Reading an antibody interface on a glycosyltransferase

A leucine sits on a helix of this target, with aspartates and a glutamate close by: a greasy side chain in acidic surroundings. The target is a glycosyltransferase family 2 protein from Enterobacteriaceae, possibly just one domain, and the binder is an antibody Fv. The structures are models, and every effect on binding is a computed judgment, drawn from how a structure predictor rated the interface.

Target sequence: MKEDVYLSIIIPVYNVIDHLDKCVDSITLQNNELVEAIFVNDGSTDGSDLYLESRCSGKDNIKVINK

Starting antibody: VH: QVQLVQSGAEVKKPGASVKVSCKASGYTFTNSFMHWVRQAPGQGLEWMGTIVTGSGYLNYAQKFQGRVSMTRDTSTSTVYMELSSLRYEDTAVYYCARIDIVYNPSTKKLTFGSEAYWGQGTLVTVSS VL: QSVLTQPASVSGSPGQSITISCTGTSSDVGYYGYVSWYQQHPGKAPKLMIYEVSKRPSGVSSRFSGSKSGNTASLTISGLQAEDEADYYCFSLGEGSTVVFGGGTKLTVL

Backbone model:
């Protein structure tokens, strides 16, 4: 856990798999440890849930919450 | 070398619960997709659900909703499957399997990856 | 829970080629378009033979090949050998993040 997180970005997700690549890329390309992203998946059925688990697994500054 | 070692065979009565363990070794336990698949005698493979070991993401097959619980313990690299309200037709071999789901950015599709690792299976017999 | 349709059994003689079909729907085989195939010998856990429709994992014989047309995938085994006698399952990821298996095909080698 990073003790110095300055900003948490909350990103609601519902059936948006076609747009998630650009969103995740923009976060990972910044390489900013002071910023975290929290994806909140609201019951997606289009694979957005599995996409996030596959792409974001192991990244310290990205969290995925599945509702 | 990747290994999935499951707990031993169980005999249970109708109405009881069973909890099967699957201990992983030989790889980083977090970030894996772990599936539970059962096979009744003389029958085919049936998916029960998936747990992602890092986040605890869960997706249960609709048939088992309300009767199945999958958990993991990252400190022991172990996943668990508990099936409650057992019936005679729940007699089966229960497998854990690591089969990762990957995203292909060129096709924008999800797929199963190139590796699959299976536990040895756990026979659960439901009998009175 | 849906099941992909496979023939119950297929047989062939040593040296022949055989094909096992796997038919799904737009909600499973057709949803992402990928199929994997597993071989299972009696008393053993399944072994991955084909992933992503047509790719072979390391260590799997080139006698095994896969293809797909529409919602039907095919596993072809050429140069049939006695050790190929086993059950074969197709396997797909579908809508709603569900995992779907075929009903299985028993391959008998005469």
């Amino acid at each position: 856990m990073k003790e110095d997180v300055y900003l948490s970005i909350i990103i609601p997700v519902y059936n948006v798999i076609d747009h998630l690549d650009k969103c995740v890329d923009s976060i990972t390309l910044q390489n900013n440890e002071l910023v975290e992203a929290i994806f909140v998946n609201d019951g997606s059925t289009d694979g957005s849930d599995l996409y996030l688990e596959s792409r974001c697994s192991g990244k310290d500054n990205i969290k995925v919450i599945n509702k | 070398q990747v290994q999935l070692v499951q707990s031993g065979a169980e005999v249970k009565k109708p109405g009881a619960s069973v909890k099967v363990s699957c201990k992983a070794s030989g790889y980083t336990f977090t970030n894996s997709f772990m599936h539970w698949v059962r096979q009744a005698p003389g029958q085919g493979l049936e998916w029960m659900g998936t747990i992602v070991t890092g986040s605890g993401y869960l997706n249960y097959a609709q048939k088992f909703q309300g009767r199945v619980s999958m958990t993991r313990d990252t400190s022991t690299s172990t996943v668990y499957m508990e099936l409650s309200s057992l019936r005679y037709e729940d007699t089966a071999v229960y497998y854990c399997a690591r089969i990762d789901i990957v995203y292909n950015p060129s096709t924008k599709k999800l797929t199963f990856g190139s590796e699959a690792y299976w536990g040895q299976g756990t026979l659960v017999t439901v009998s009175s | 829970q849906s099941v992909l349709t496979q023939p119950a059994s297929v047989s062939g003689s040593p040296g022949q080629s055989i094909t096992i079909s796997c038919t799904g729907t737009s909600s499973d085989v057709g949803y992402y378009g990928y199929v994997s195939w597993y071989q299972q010998h009696p008393g053993k856990a399944p072994k991955l033979m084909i992933y992503e429709v047509s790719k072979r994992p390391s260590g799997v014989s080139s006698r095994f090949s896969g293809s797909k047309s529409g919602n039907t995938a095919s596993l072809t085994i050429s140069g049939l050998q006695a050790e190929d006698e086993a059950d074969y399952y197709c396997f797909s990821l579908g809508e709603g993040s569900t995992v779907v298996f075929g009903g299985g095909t028993k391959l008998t080698v005469l």

Numbering runs sequentially along each chain, with no antibody scheme applied. Residues marked heavy-chain or light-chain are the antibody's. The leucine is the target's L50, and at the start heavy-chain Y57, I101 and L110 and light-chain L93 and S97 all touch it. Each design is compared with the baseline, the best design so far, beginning with this starting antibody.

1. Q: What happens with heavy-chain N31T/V52I and light-chain Y32N/E95T? A: Computed binding drops sharply, and the baseline stays. Heavy-chain N31 had hydrogen-bonded to the target's S57 and G58 backbone, while heavy-chain V52 rested on the target's E53. Light-chain Y32 bonded to the target's D46 backbone, and light-chain E95 only grazed its T45. Shorter replacements may miss those hydrogen bonds, but the variant has no reliable pose to confirm it.

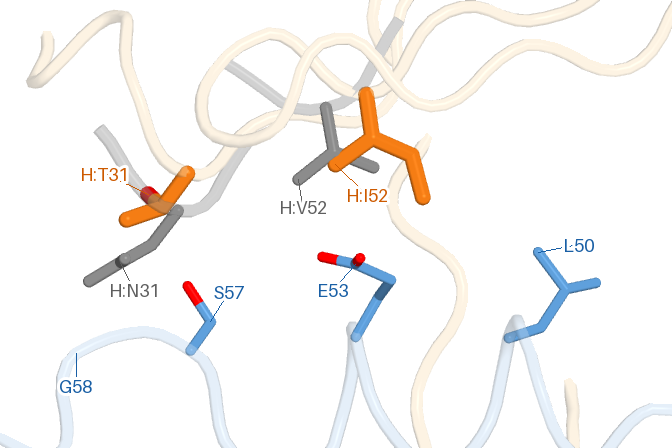
Heavy-chain N31T/V52I, with old side chains in gray, new ones in orange, and target L50, E53, S57 and G58 in blue. Dashes in these pictures mark polar contacts in a single prediction; the text follows the consensus of the predictions, so the two can differ.

2. Q: How does heavy-chain K108S/L110D fare with light-chain Y32F? A: It ranks far worse and cannot be placed with confidence. In CDR-H3, heavy-chain L110 had covered the target's G47 and L50, while heavy-chain K108 brushed its D18. Aspartate plausibly suits that oily patch poorly, especially on an acidic target, though the light-chain mutation also removes a hydrogen-bonding hydroxyl.

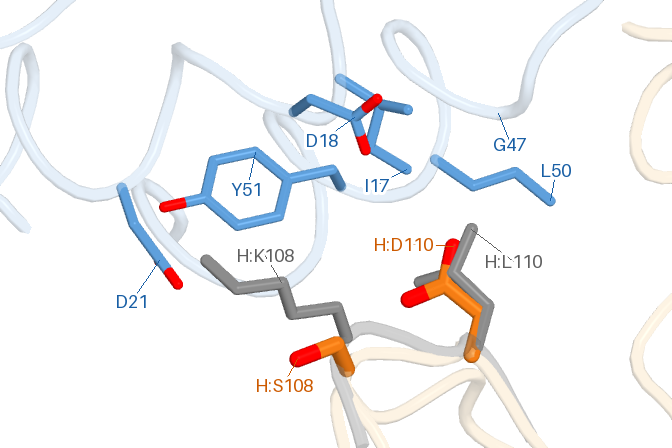
Heavy-chain L110D/K108S, laid onto the earlier pose, with target D18, G47 and L50.

3. Q: What about heavy-chain I101V/Y103D with light-chain L93F? A: The calculation disfavors it and yields no dependable pose. Heavy-chain I101 and light-chain L93 both lay against the target's L50, and both change size. Heavy-chain Y103 lay against the target's D21 and Y51, so aspartate there may bring two negative charges together.

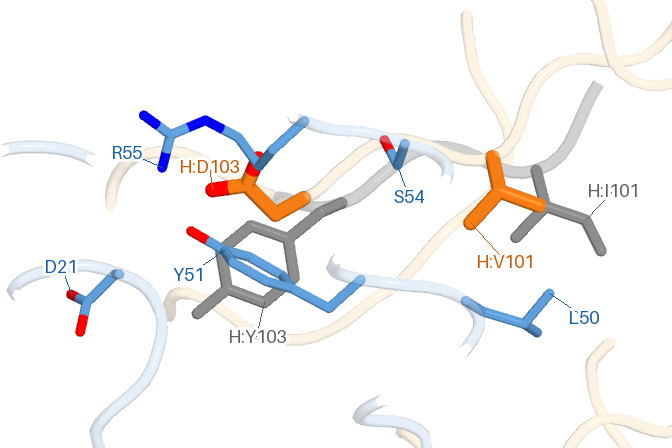
Heavy-chain Y103D/I101V with target D21, L50, Y51 and S54.

4. Q: Suppose heavy-chain V52I is paired with light-chain Y31G/G96S/T98S? A: This is expected to hurt badly. Light-chain G96 had made a backbone-to-backbone hydrogen bond with the target's T45, light-chain Y31 skimmed the target's T45 and D46, and light-chain T98 had no lasting contact. Heavy-chain V52I, beside the target's E53, is shared with design 1 but never tested alone. Without a trustworthy pose, the cause stays open.

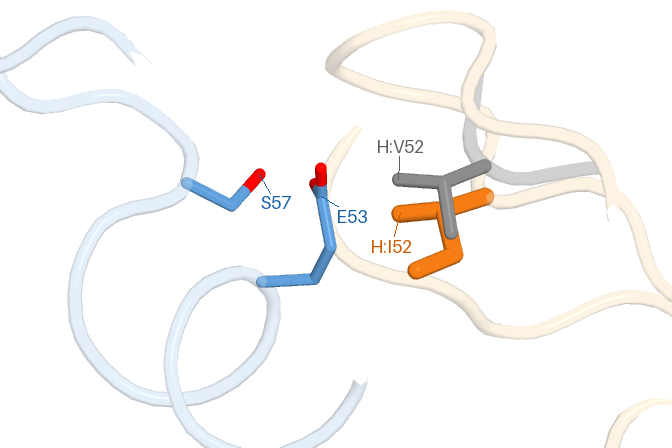
Heavy-chain V52I with target E53 and S57.

5. Q: Where does heavy-chain V52T/Y103F with light-chain S97T land? A: Far below the baseline in the ranking, with its placement uncertain. Heavy-chain position 52 turns polar beside the target's E53, and heavy-chain position 103 loses a hydroxyl near its D21. Light-chain S97, which bonded to the target's D49 and touched its L50, gains a methyl group that might crowd the spot. The old contacts do not explain so large a loss.

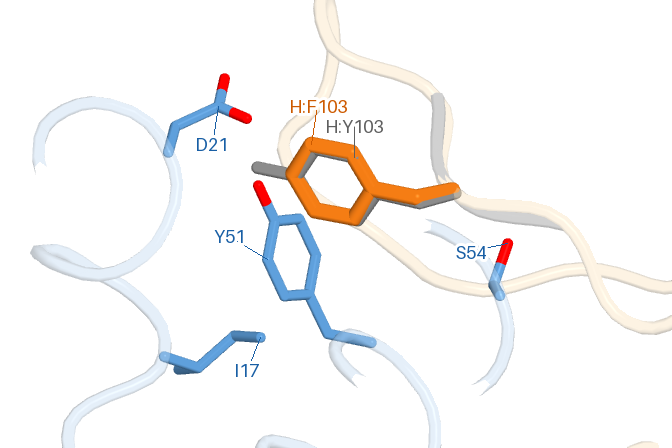
Heavy-chain Y103F with target D21, Y51 and S54.

6. Q: What comes of heavy-chain F33W with light-chain Y31F/E95Y? A: Computed binding goes up, and this becomes the baseline. In CDR-H1, heavy-chain W33 keeps phenylalanine's contacts with the target's E53 and S54 and also reaches its L50. Light-chain F31 and Y95 settle against the target's D46 and T45, respectively, which their predecessors only grazed. Broader packing and one less acid may outweigh the lost contacts of heavy-chain N31 with the target's G58 and heavy-chain V52 with its E53.

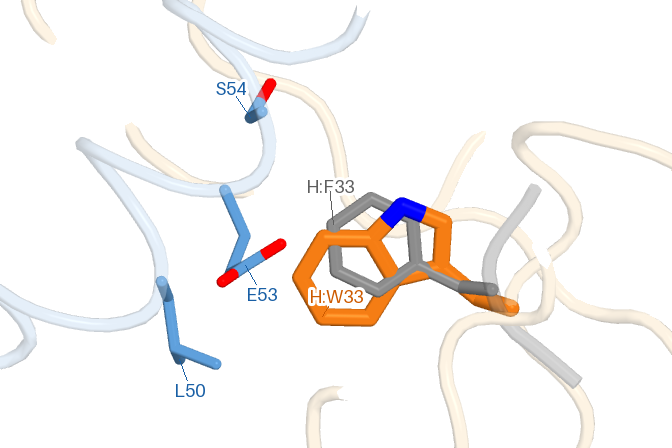
Heavy-chain F33W with target L50, E53 and S54.

7. Q: And heavy-chain Y57K with light-chain Y32F/L93G? A: We expect a much weaker binder, and no convincing pose emerges. In CDR-H2, heavy-chain Y57 had hydrogen-bonded to the target's D49 while spanning its D49, L50, E53 and N66. Lysine complements the acids but probably cannot replace that ring. Meanwhile, light-chain L93G removes a side chain from the target's L50, and light-chain Y32F gives up a bond to the target's G47 backbone.

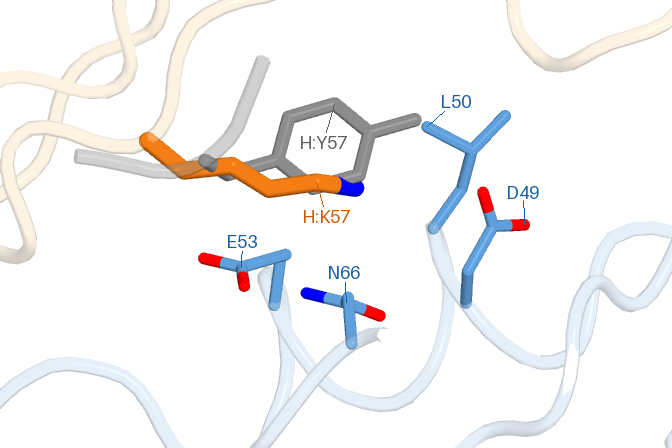
Heavy-chain Y57K with target D49, L50, E53 and N66.

8. Q: What does heavy-chain Y103I/L110P do alongside light-chain G96N? A: It is favored by the calculation and takes over as the baseline. Heavy-chain I103 gives up tyrosine's hydrogen bonds to the target's D21 and S54 but nestles against its Y51, S54 and R55. Heavy-chain P110 keeps the target's L50, trading its G47 and Y51 for I17. Light-chain N96 restores the backbone bond to the target's T45, which had faded in the baseline.

Elsewhere, heavy-chain K109 forms a salt bridge with the target's D18, heavy-chain K108 meets its D21, and light-chain Y32 regains its D46 backbone. Proline may stiffen CDR-H3 in a useful shape, although the three mutations cannot be judged separately.

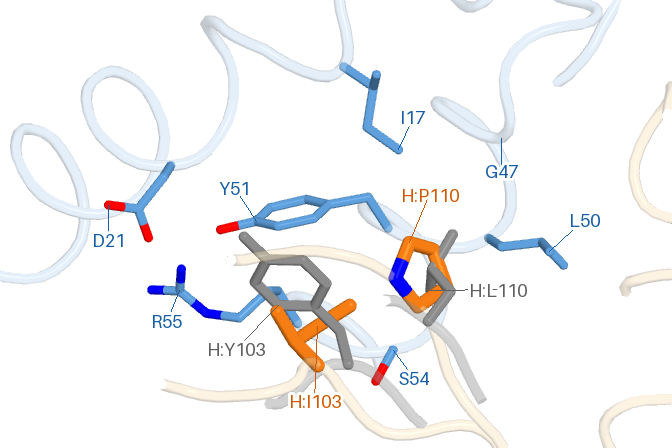
Heavy-chain Y103I/L110P with target I17, D21, L50, Y51, S54 and R55.

9. Q: How about heavy-chain I103T with light-chain Y32F/Y95L? A: Computed binding goes down, so design 8 stays. Heavy-chain T103 keeps the target's Y51 and hydrogen-bonds to its S54 but loses its R55, and heavy-chain I101 loses its backbone bond to that serine. Light-chain F32 exchanges bonds to the target's D46 and G47 backbone for packing on its I17 and G47. Light-chain L95 hardly reaches the target's T45. Heavy-chain P110 picks up the target's Y51, apparently too little to compensate.

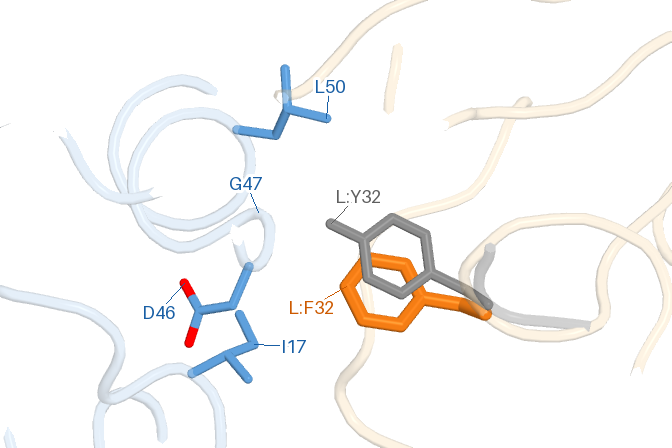
Light-chain Y32F with target I17, D46, G47 and L50.

10. Q: What follows from heavy-chain Y57S/P110H and light-chain Y95F/S97P? A: A steep fall in computed binding, with no credible pose. Heavy-chain Y57 and light-chain S97 had both hydrogen-bonded to the target's D49; serine is probably too short to replace the first, and proline has no hydroxyl to replace the second. Heavy-chain H110 puts a polar ring where proline met the target's I17 and L50. Light-chain Y95F, by the target's T45, keeps its ring.

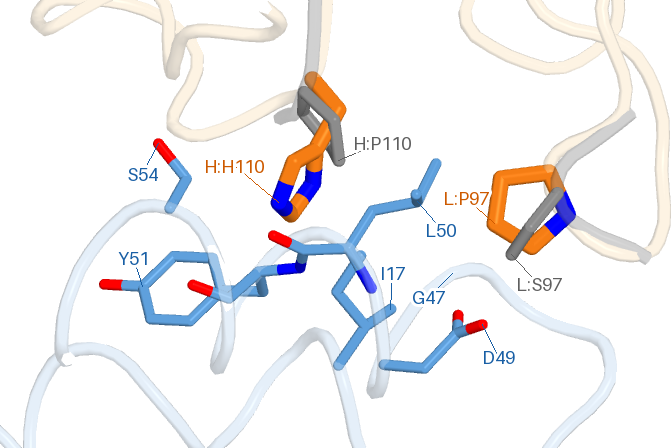
Light-chain S97P and heavy-chain P110H, laid onto the earlier pose, with target I17, D49 and L50.

11. Q: What if heavy-chain I103K/K108E joins light-chain N96P? A: The calculation strongly disfavors it, leaving the pose unresolved. Heavy-chain K108 had a salt bridge with the target's D21, which glutamate would likely repel. Heavy-chain K103 could likewise face a like charge in the target's R55. Proline at light-chain position 96 restricts the backbone and may disrupt its bond to the target's T45.

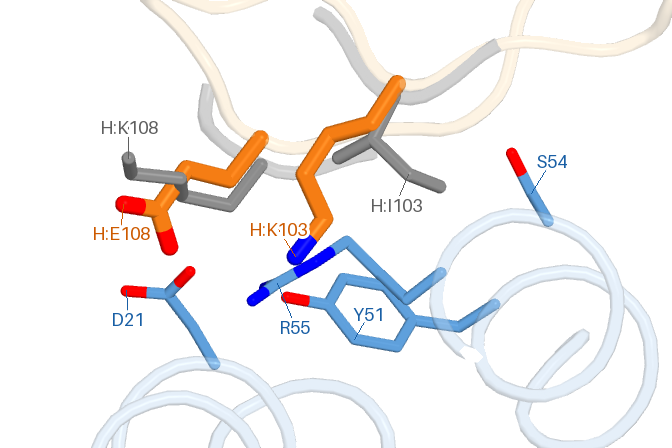
Heavy-chain I103K/K108E, laid onto the earlier pose, with target D21, Y51 and R55.

12. Q: How does heavy-chain V52T/I103S with light-chain Y32F/L93F compare? A: It ranks worse. Heavy-chain T52 slips to the fringe of the target's E53, and heavy-chain S103 retains only its Y51. Light-chain F93 still meets the target's L50, while light-chain F32 touches its D46 and G47 without hydrogen bonds. As in design 9, a small polar residue at heavy-chain position 103 accompanies loss of the bond between heavy-chain I101 and the target's S54, hinting that isoleucine supports the loop.

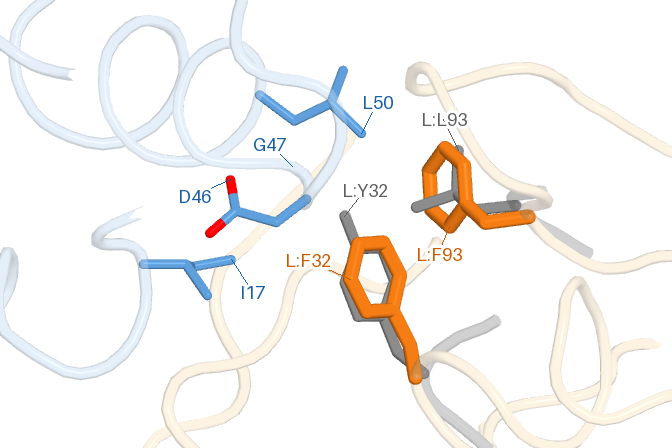
Light-chain Y32F/L93F with target I17, D46, G47 and L50.

13. Q: What is the effect of heavy-chain F29S/V52L/S55T with light-chain Y32F? A: It is expected to help, and the baseline moves here. Heavy-chain L52 keeps contact with the target's E53, while heavy-chain T55 preserves serine's hydrogen bond to that glutamate and adds packing on the target's S57. Light-chain F32 trades its hydrogen bonds for the target's nonpolar I17, and heavy-chain P110 gains the target's Y51. Heavy-chain position 29 makes no stable contact before or after. Light-chain Y32F also appears in four lower-ranked designs, so its companions evidently matter.

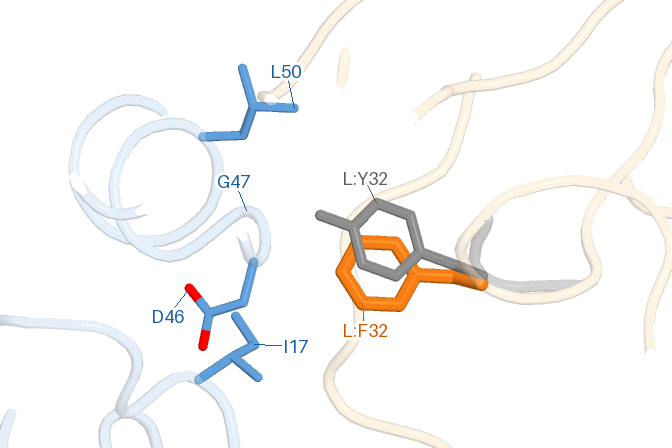
Light-chain Y32F with target I17, D46, G47 and L50.

14. Q: Where does heavy-chain L52D with light-chain L93I/N96Y leave us? A: With a much weaker predicted binder. Heavy-chain D52 puts a negative charge next to the target's E53, making repulsion the likeliest explanation. Light-chain I93 and Y96 retain the old contacts with the target's L50 and T45, respectively. Light-chain F32 gains the target's G47, but heavy-chain W33 loses its S54 and light-chain Y95 loses its T45.

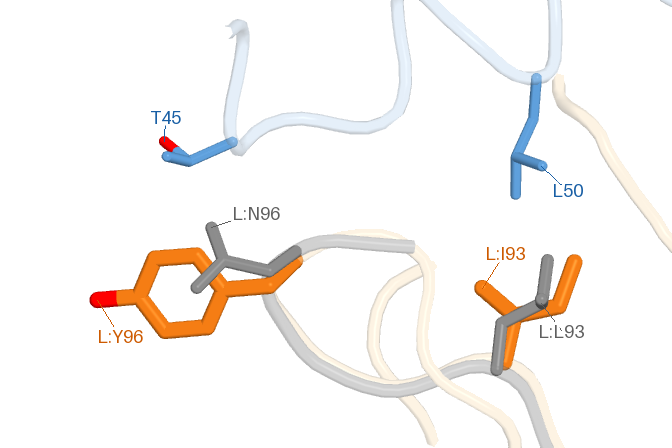
Light-chain N96Y/L93I with target T45 and L50.

15. Q: What about heavy-chain T55F/K108V and light-chain L93N? A: Computed binding falls a long way, and no firm pose remains. Phenylalanine cannot make heavy-chain T55's hydrogen bond to the target's E53. Valine removes heavy-chain K108's charge beside the target's D21, and light-chain N93 brings a polar amide to the target's L50. Any of these mismatches could contribute.

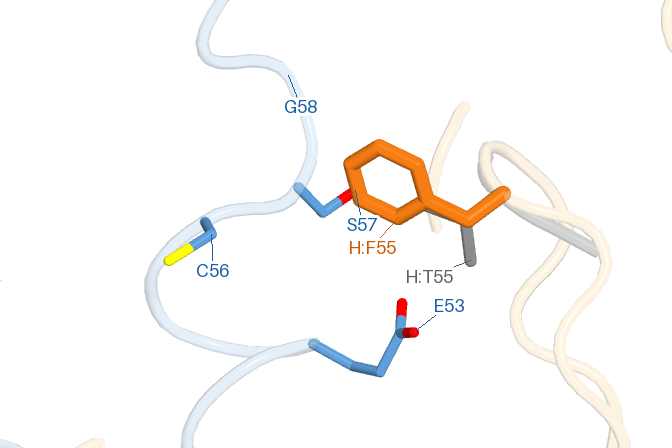
Heavy-chain T55F, laid onto the earlier pose, with target E53, C56, S57 and G58.

16. Q: How does heavy-chain N31H/Y57F/V102I fare with light-chain F32L? A: It is expected to hurt substantially. Heavy-chain H31 touches the target's S57 and G58 without asparagine's hydrogen bond. Heavy-chain F57 keeps the ring's packing and adds the target's N66, yet cannot bond to its D49. Light-chain L32 leaves the target's I17 and just brushes its D46, while heavy-chain position 102 still only skims its S54. The added packing seems a poor exchange for two hydrogen bonds and a nonpolar contact.

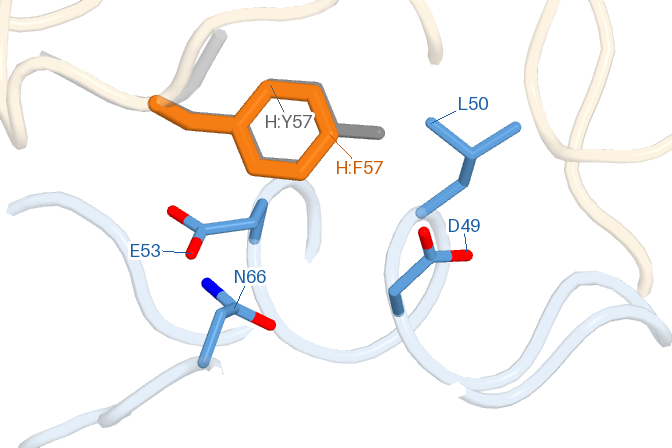
Heavy-chain Y57F with target D49, L50, E53 and N66.

Design 13 is the best overall, carrying heavy-chain F29S/F33W/V52L/S55T/Y103I/L110P and light-chain Y31F/Y32F/E95Y/G96N. It is expected to be a much stronger binder than the starting antibody, with moderate confidence in its modelled interface.

Final antibody: VH: QVQLVQSGAEVKKPGASVKVSCKASGYTSTNSWMHWVRQAPGQGLEWMGTILTGTGYLNYAQKFQGRVSMTRDTSTSTVYMELSSLRYEDTAVYYCARIDIVINPSTKKPTFGSEAYWGQGTLVTVSS VL: QSVLTQPASVSGSPGQSITISCTGTSSDVGFFGYVSWYQQHPGKAPKLMIYEVSKRPSGVSSRFSGSKSGNTASLTISGLQAEDEADYYCFSLGYNSTVVFGGGTKLTVL

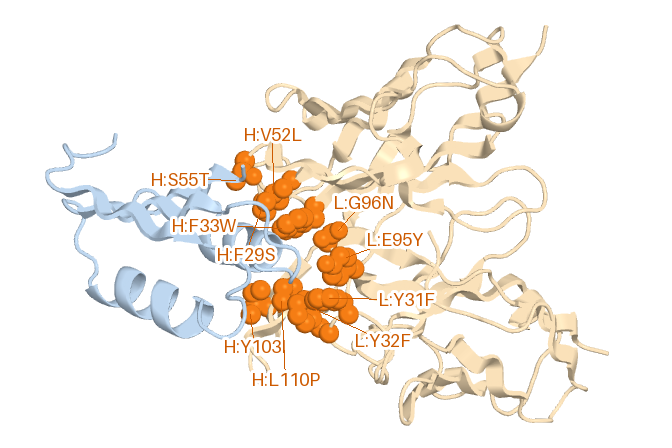
The whole final complex, with the target pale blue, the antibody pale orange, and side chains that differ from the start as orange spheres.

What does this target want? Since mutations always come in groups, the answer is a pattern of inferences. The predictions favor a largely hydrophobic cover over the target's L50, built from heavy-chain W33, Y57, I101 and P110 and light-chain L93. They favor extending it with heavy-chain I103 on the target's Y51 and R55, heavy-chain L52 on its E53, and light-chain rings at positions 31, 32 and 95 on its D46, I17 and T45.

Around that cover, the predictions favor hydroxyls for the acids: heavy-chain Y57 and light-chain S97 for the target's D49, and heavy-chain T55 for its E53. Heavy-chain K108 and K109 face the target's D21 and D18. Heavy-chain N31 bonds to the target's S57, and the backbones of heavy-chain I101 and light-chain N96 hold its S54 and T45.

The calculation disfavors designs that put acids at heavy-chain positions 52, 103, 108 or 110, small polar residues or lysine at heavy-chain position 103, or glycine or asparagine at light-chain position 93. It also disfavors designs that strip away the hydroxyls serving the target's D49 and E53.